Scientist: The target is an ester cyclase from Pseudomonadota, and the site is a surface where helices, strands and loops meet. The binder is an antibody Fv.

The target sequence is: MSPNLADLYSDYIACLNAQDWENLGHFVHPDVVHNAKPLGLHGYRSMLEADYRAIPDLRFAIEFLVIDPPKLAARLAFNCTPVGEFLGLAVNGTRISFAENVFYAFEDGRIREVWSVIDKVAIEAQLRSA

The starting Fv is: VH: QVQLVQSGAEVKKPGASVKVSCKASGYTFTASFMNWMRQAPGQGLEWMGWINPANGVATYADKFQGRVTFTLDTSISTAYMELSRLRSDDTAVYYCARDYEIVEFNVYVIDIWGQGTLVTVSS VL: DVVMTQSPLSLPVTLGQPASISCRSSQSLLLVDGLNYLHWYLQKPGQSPQLLIYLASNRASGVPDRFSGSGSGTDFTLKISRVEAEDVGVYYCMQDLKLPNTFGQGTKLEIK

Computed backbone of the complex, before any changes:
């Protein structure tokens, strides 16, 4: 019996937060497309590894979900301290708080396509005012 | 029970290096950052930096950049701090400490500290 | 670096009386999430530090309710409503809003 999409997504976020890249393929389709780029599983993993290198204290928190299978929308909350370049912005070791709004399309119980928006203007404002 | 157990006291000469170990138990080692602090005799606390045990990425306070290295052995849940080119003013108690996740606020805060390791640098 | 300034540095207190410790930061510790990234630690004689208060006003697990934290922005206060013998030690504020994390100089609380 397949788990519902909300439970599957919660397990995916737990996988990201554990940096459990060996099991990423349980949640992410081999041919995954991210913001119109056909990254595939290796490219998707590489993107996430780079994010954690730039933001060592990165953590994905689910604020809320909207579910209409095979689609899911999430608002993710972040509270973290970038130490490397992030979104092309210079960083200065200042903690930032921001959200990501993201849509997913699932295929065979795995993420097949992702449309993600991060409020870069809000992040830039926090880095400037620090 | 969460516990951080550090290696024993060390006496070093100026110019030498020291490597302090910090063995973690009672929690998932890779789920929390390991911080390093020091405290000179009769003085306050000073943050030296942190390391993410999930990927080995370290951040060092500028004062220690180039002299300190944080490393890990995740197979035994142990973090290490190595300080090189020791000076007499490096005499201090060195502490490891983990971050604890406050899920309500989506933040980490330093909560559990090791017992400390006295490093004495003298000629 | 964010400079954390504590006062007083030495605090003799009669058992059962209140105590108050001030911590001032060189810049605001208030983030857009509405939280103040200021924490309080107690280092009892011969021991490592222990967390008392996190995010300015939240008591850590196992910390008695006679301890309270308040303040916002640049000015913060730790209060002990009735000092007990076990409260002796050095109190530190610490900020983790901006790297490097920095501590105040410490306030030594003693029973007089």
């Amino acid at each position: 019996m397949s788990p519902n999409l909300a439970d599957l997504y919660s397990d995916y976020i737990a996988c990201l937060n554990a940096q459990d890249w060996e099991n990423l393929g349980h949640f992410v389709h081999p041919d995954v497309v991210h913001n119109a780029k056909p990254l595939g599983l290796h490219g998707y993993r590489s993107m996430l590894e780079a994010d954690y290198r730039a933001i060592p204290d990165l953590r994905f928190a689910i604020e809320f979900l909207v579910i209409d299978p095979p689609k899911l929308a999430a608002r993710l909350a972040f509270n973290c301290t970038p130490v490397g370049e992030f979104l092309g912005l210079a960083v200065n070791g200042t903690r930032i708080s921001f959200a990501e709004n993201v849509f997913y399309a699932f295929e065979d119980g795995r993420i097949r396509e992702v449309w993600s928006v991060i409020d870069k203007v809000a992040i830039e404002a926090q880095l400037r005012s620090a | 029970q969460v516990q951080l157990v550090q290696s024993g006291a060390e006496v070093k000469k100026p110019g030498a290096s020291v490597k302090v170990s910090c063995k973690a138990s009672g929690y998932t080692f890779t789920a929390s950052f390991m911080n390093w602090m020091r405290q000179a005799p009769g003085q306050g606390l000073e943050w030296m930096g942190w390391i993410n045990p999930a990927n080995g990425v370290a951040t060092y306070a500028d004062k220690f950049q180039g002299r300190v290295t944080f490393t890990l052995d995740t197979s035994i849940s142990t973090a290490y701090m190595e300080l090189s080119r020791l000076r007499s003013d490096d005499t201090a108690v060195y502490y490891c400490a983990r971050d604890y996740e406050i899920v309500e606020f989506n933040v980490y805060v330093i909560d559990i500290w090791g017992q400390g390791t006295l490093v004495t640098v003298s000629s | 670096d964010v400079v954390m300034t504590q006062s007083p540095l030495s605090l003799p207190v009669t058992l059962g009386q209140p105590a108050s410790i001030s911590c001032r930061s060189s810049q605001s510790l208030l983030l857009v999430d509405g939280l103040n990234y200021l924490h309080w630690y107690l280092q009892k004689p011969g021991q490592s530090p222990q967390l008392l208060i996190y995010l300015a006003s939240n008591r850590a697990s196992g910390v008695p309710d006679r301890f309270s934290g308040s303040g916002s922005g640049t000015d913060f206060t730790l209060k002990i409503s009735r000092v007990e013998a076990e409260d002796v030690g050095v109190y530190y504020c610490m900020q983790d809003l901006k790297l490097p994390n920095t501590f105040g100089q410490g306030t030594k609380l003693e029973i007089k």

Colleague: The structures and binding effects we discuss are all computed predictions, with no measurements behind them. H: and L: mark the binder's heavy and light chains, each numbered sequentially, and residues without a prefix are the target's. At the start, the heavy chain lies mainly against P56, D57 and R59, while the light chain gathers around N79 and R95.

Scientist: With the starting design as the incumbent, what does L:D33N + L:L97I do?

Colleague: It is predicted to be severely damaging. In the incumbent, L:D33 in CDR-L1 hydrogen-bonds to N79, and L:L97 in CDR-L3 pairs backbone to backbone with R95. The variant cannot be placed reliably on the target, so its contacts cannot tell us whether the lost charge or the altered branching matters more.

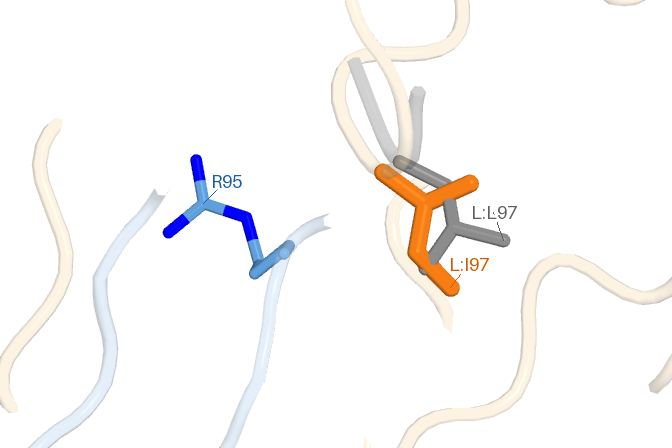
L:L97I is shown beside R95, with the old side chain gray, the new one orange and the target blue. Dashes in these pictures mark polar contacts in a single prediction; only those that persist from model to model count as bonds in the text.

Scientist: What about L:L97Q alone?

Colleague: That is predicted to be tolerated, with no real gain, and the incumbent stays. Glutamine keeps leucine's backbone hydrogen bond to R95. A main-chain contact probably explains why a polar side chain can stand in for a hydrophobic one.

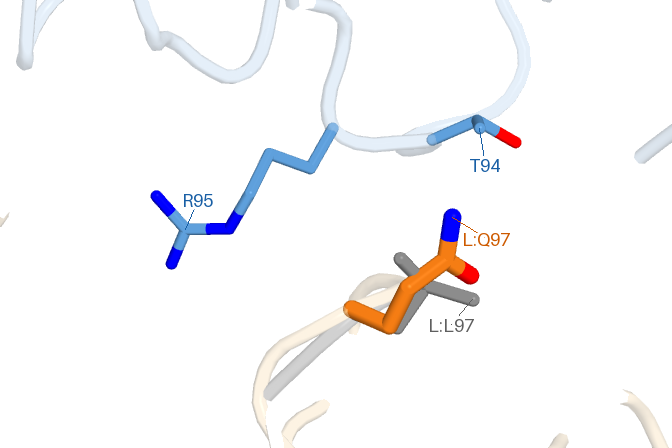
L:L97Q appears with target residues T94 and R95.

Scientist: How does H:A58P + L:Y37F compare?

Colleague: The pair is predicted to impair binding greatly, and no dependable pose emerges. L:Y37 in CDR-L1 rests against R95 and hydrogen-bonds to N79, and phenylalanine lacks its hydroxyl. H:A58 has no consistent target contact, but proline could distort CDR-H2. Either replacement might be responsible.

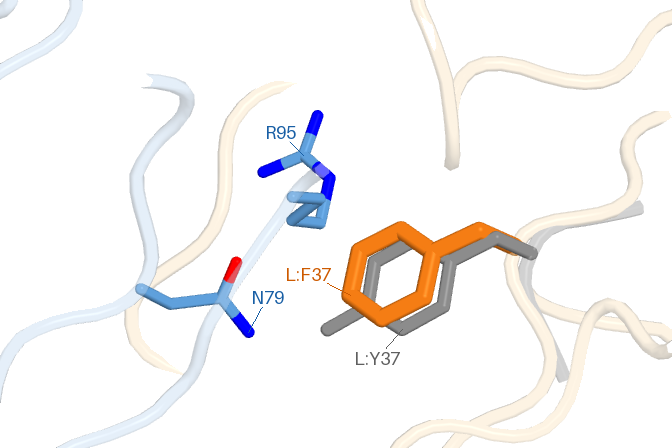
L:Y37F is drawn with N79 and R95.

Scientist: And H:F33M + H:V57Y?

Colleague: This variant is predicted to be strongly advantageous and becomes the incumbent. In CDR-H1, methionine covers P56 and D57 as phenylalanine does. In CDR-H2, valine's contact with P56 gives way to a tyrosine that lies against the helical residues Y52 and R53 and hydrogen-bonds to R53. Methionine's flexibility and tyrosine's reach may each help, but their effects are not separated.

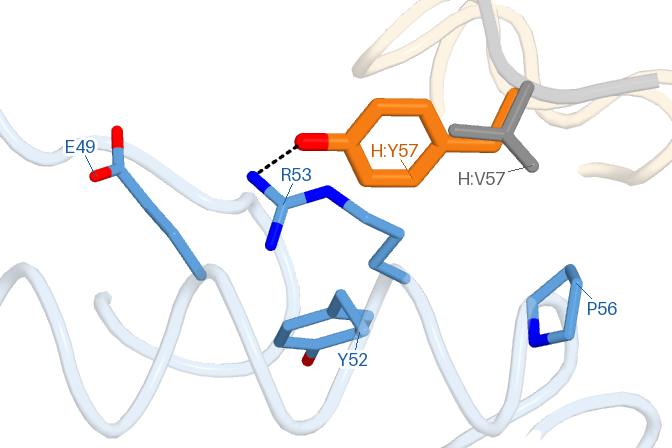
H:V57Y is shown among E49, Y52, R53 and P56.

Scientist: From there, what happens with H:M33Q + L:D33N?

Colleague: Binding is predicted to be sharply impaired. H:Q33 holds on to P56 but loses D57. L:D33 bonds to N79 and sits against S97, whereas asparagine only grazes them. New contacts elsewhere, with V83, R59 and N79, apparently do not compensate. Both replacements roughly preserve size, which suggests that polarity or charge matters at one or both positions.

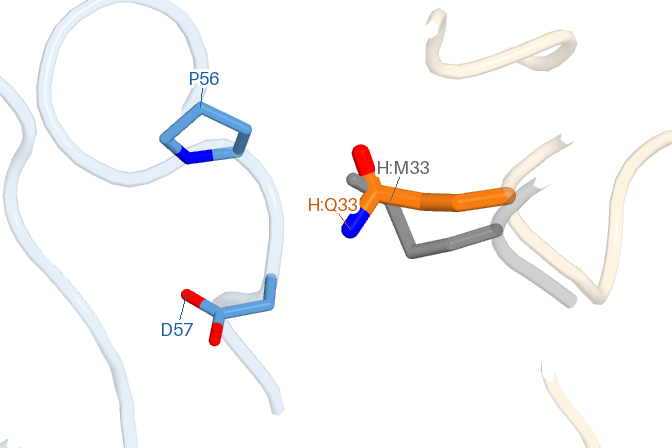
H:M33Q appears beside P56 and D57.

Scientist: What comes of H:A54L + L:D96P + L:L97Y + L:L99V?

Colleague: Together they are predicted to be very damaging. H:L54 adds A18 to its contact with Q19, and L:Y97 reaches T94. However, proline removes the salt bridge from L:D96 to R95, the shorter L:V99 loses T81, and H:Y108 gives up a hydrogen bond to R59. The CDR-L3 backbone bonds survive, so the lost side-chain interactions are plausible causes.

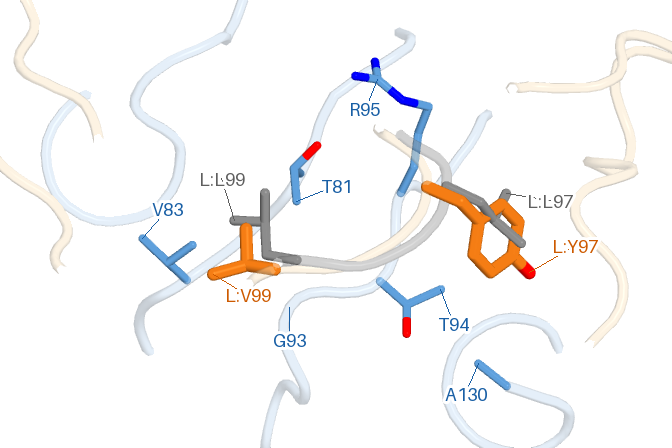
L:L99V and L:L97Y are shown with T81, V83, G93, T94, R95 and A130.

Scientist: How about H:T30D + H:S32Y + L:Y37T + L:K98D?

Colleague: That set is predicted to impair binding severely. In the incumbent, H:T30 makes no lasting contact, H:S32 brushes R59, and L:K98 skims the loop from N92 to T94. Threonine seems too short to reproduce the contacts of L:Y37 with N79 and R95, but without a trustworthy pose that remains a guess.

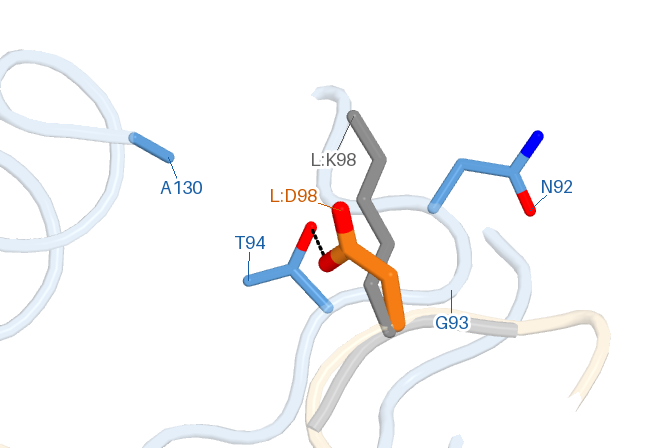
L:K98D is drawn near N92, G93, T94 and A130.

Scientist: What does L:Y37Q + L:L97W give?

Colleague: It is predicted to be about neutral, so neither replacement is kept. L:Q37 loses tyrosine's bond to N79, but stays against R95 and hydrogen-bonds to it. L:W97 retains the backbone bond and adds packing with T94 and A130, while the heavy chain gains contacts with P56, R59 and A61. These gains may offset the loss.

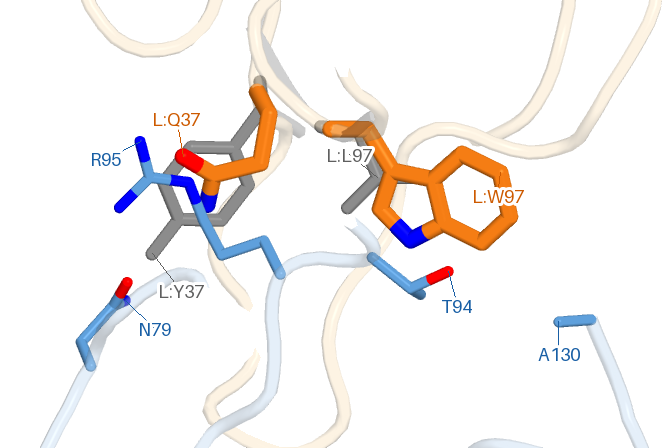
L:L97W and L:Y37Q appear with N79, T94, R95 and A130.

Scientist: And H:M33R + H:Y57E + L:Y37L + L:K98D?

Colleague: The variant is predicted to be highly damaging, and its placement is uncertain. It puts charges where methionine meets P56 and D57 and where H:Y57 meets Y52 and R53. It also removes the L:Y37 hydroxyl and reverses a peripheral charge. Arginine near D57 and glutamate near R53 look complementary, but burying charges is costly unless they pair precisely. No single cause can be assigned.

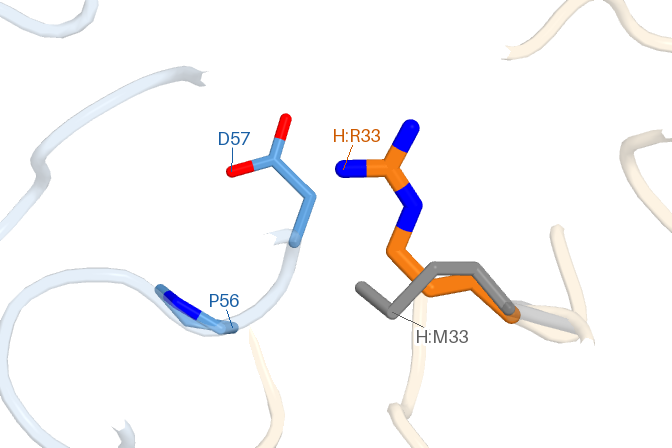
H:M33R is shown with P56 and D57, the variant overlaid on the incumbent's pose.

Scientist: Where does H:T30K + H:Y57I + H:D99N + L:L97I rank?

Colleague: It is predicted to improve binding and takes over as the incumbent. H:I57 keeps packing against R53, without tyrosine's hydrogen bond or Y52 contact, and L:I97 preserves the backbone bond to R95. Heavy positions 30 and 99 have no stable target contact before or after. Elsewhere, H:W50 settles against P56 and H:E101 against R59, while H:Y108 loses its bond to R59. The contacts do not clearly explain the gain.

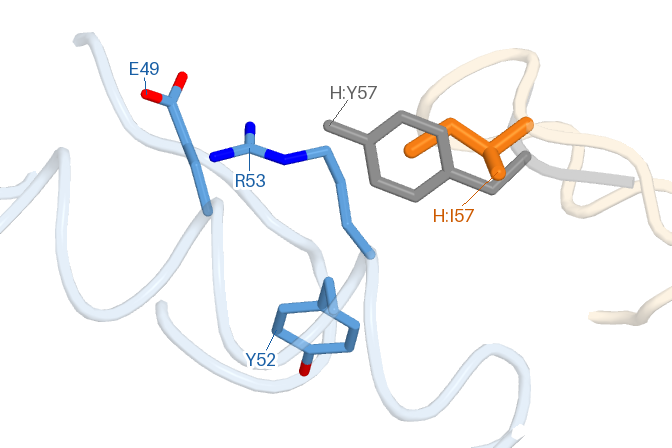
H:Y57I is drawn beside E49, Y52 and R53.

Scientist: What does H:V107T do on that background?

Colleague: This replacement is predicted to be advantageous, and it is carried forward. Valine at this CDR-H3 position only brushes N79. Threonine has a similar shape but carries a hydroxyl, and it hydrogen-bonds to R95. Around it, the H:N106 backbone bonds to N79, H:Y108 trades packing against R59 for a bond to D57, and H:M33 gains contact with D57. A small polar group seems to suit these polar surroundings and may help organize the loop.

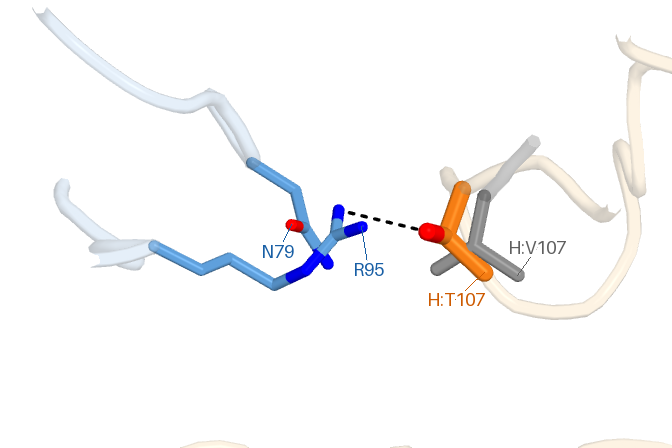
H:V107T appears with N79 and R95.

Scientist: How does H:M33A + H:I57V + H:Y108T + L:V32A fare?

Colleague: It is predicted to impair binding heavily. Every side chain shrinks, though H:V57 still reaches R53 and L:A32 still meets Q126. H:A33 lets go of P56 and D57, and H:T108 loses tyrosine's packing and hydrogen bonds with D57 and R95. Those vacated positions are the likeliest causes, although the H:N106 bond to N79 also disappears.

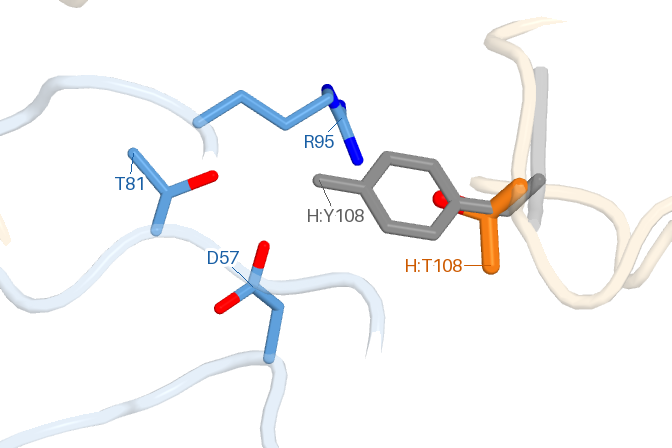
H:Y108T is shown with D57, T81 and R95.

Scientist: What about H:N106L + L:L99Q?

Colleague: The pair is predicted to be tolerated without benefit, leaving the incumbent in place. H:L106 exchanges the backbone bond to N79 for packing against A61. L:Q99 matches leucine's contacts with T81 and G93, including the backbone bond, probably because it is long enough to fill the same space. Elsewhere, L:K98 gains a bond to the N92 backbone, while some heavy-chain packing at P56 and D57 is lost.

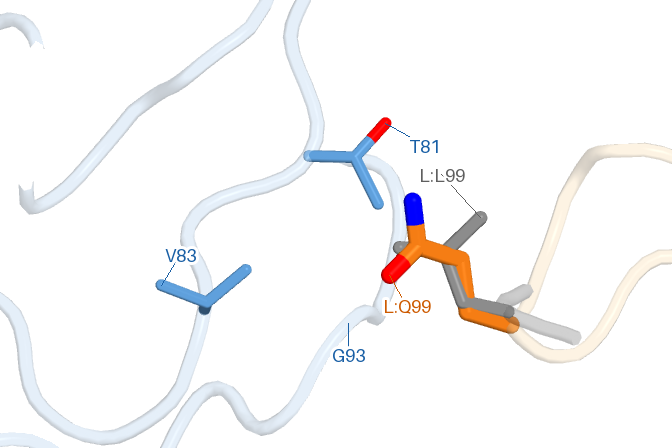
L:L99Q is drawn near T81, V83 and G93.

Scientist: And H:M33W by itself?

Colleague: Tryptophan is predicted to be severely damaging. It covers P56 and D57 like methionine and even adds a hydrogen bond to the P56 backbone. But H:Y108 loses its hold on D57 and its bond to R95, and leans on R59 instead. The bulky ring may crowd that tyrosine out of position, costing more than the new bond provides.

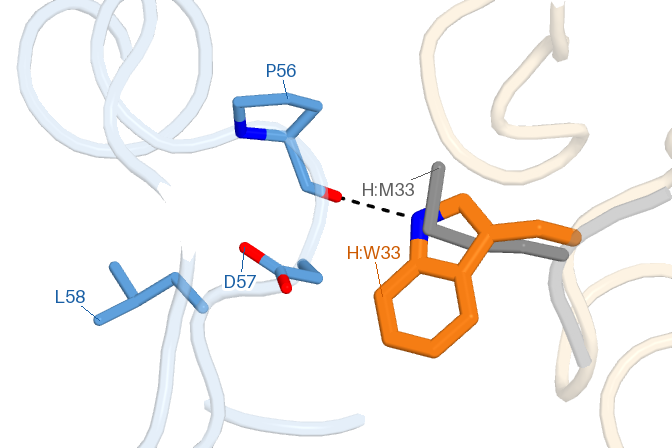
H:M33W appears beside P56, D57 and L58.

Scientist: What is the effect of H:Y108N?

Colleague: It is predicted to impair binding. Tyrosine packs against and bonds to both D57 and R95, while asparagine scarcely reaches R95. CDR-H3 finds other contacts with D57 and R59 through H:V103 and H:N106, but loses its backbone bond to N79. Polarity without the ring's length and surface appears insufficient.

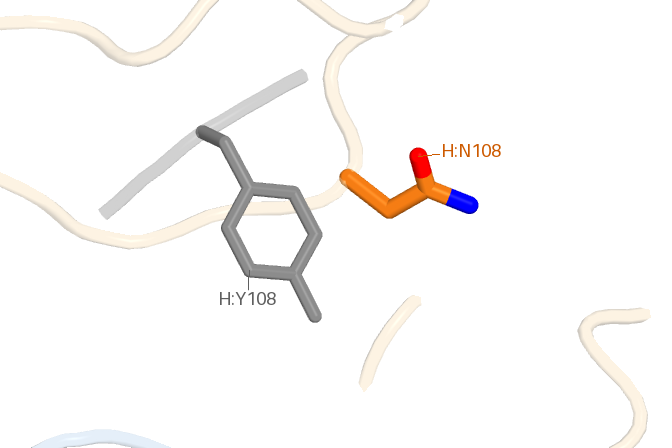
H:Y108N is shown with the old binder overlaid on the new pose and no target residue near enough to draw.

Scientist: How does H:M33F + H:T59Y + H:F105I + L:V32L compare?

Colleague: That combination is predicted to be strongly damaging. H:F33 still meets P56 and D57, L:L32 still meets Q126, and H:Y59 firms up a faint contact with V83. H:I105 loses a marginal touch on N79. The cost may be indirect, since H:W50 leaves P56, H:E101 stops packing against R59, and H:N106 swaps its N79 bond for contact with A61.

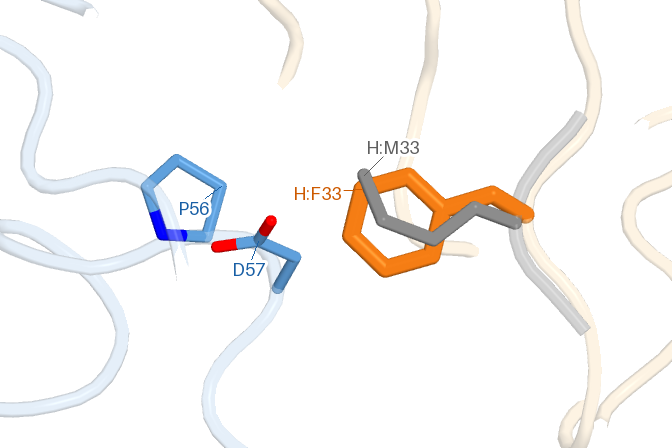
H:M33F is drawn with P56 and D57.

Scientist: Which design ranks highest overall?

Colleague: The incumbent carrying H:T30K + H:F33M + H:V57I + H:D99N + H:V107T + L:L97I. It is predicted to bind far better than the start, with a confidently modelled interface.

Its sequence is: VH: QVQLVQSGAEVKKPGASVKVSCKASGYTFKASMMNWMRQAPGQGLEWMGWINPANGIATYADKFQGRVTFTLDTSISTAYMELSRLRSDDTAVYYCARNYEIVEFNTYVIDIWGQGTLVTVSS VL: DVVMTQSPLSLPVTLGQPASISCRSSQSLLLVDGLNYLHWYLQKPGQSPQLLIYLASNRASGVPDRFSGSGSGTDFTLKISRVEAEDVGVYYCMQDIKLPNTFGQGTKLEIK

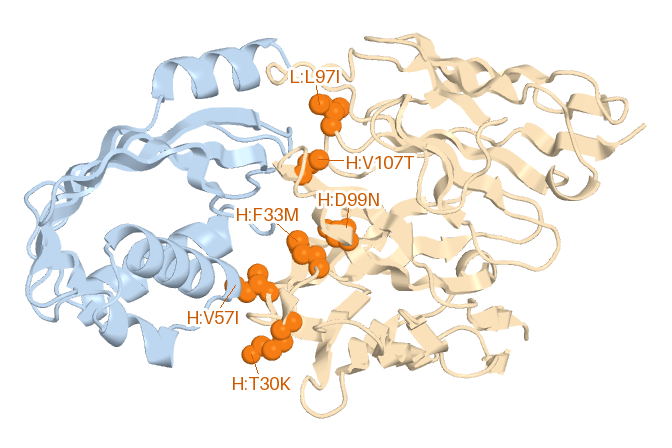
The whole complex shows the target in pale blue, the binder in pale orange and the side chains that differ from the start as orange spheres.

Scientist: So what does this target want from a binder?

Colleague: The predictions favor a polar network around R95 and N79, next to well-fitted packing over P56 and D57. Single replacements give the clearest support to threonine at H:107, tyrosine at H:108 spanning D57 and R95, and flexible methionine over tryptophan at H:33. Nearby, H:W50 and H:N52 engage P56, H:I57 rests against R53, and the acidic H:E101 pairs with R59.

On the light chain, they favor keeping aspartate at L:33 for N79 and at L:96 for R95, with a long hydrogen-bonding side chain at L:37 and enough length at L:99 to reach T81. That evidence comes from combined replacements, so it is less certain. L:97 works largely through its backbone and accepts varied side chains.

The changes to avoid are shortening H:108, overfilling H:33, and probably neutralizing those aspartates or making H:33 tiny, polar or charged. An added contact is predicted to be a poor bargain when it disrupts the network around D57 and R95.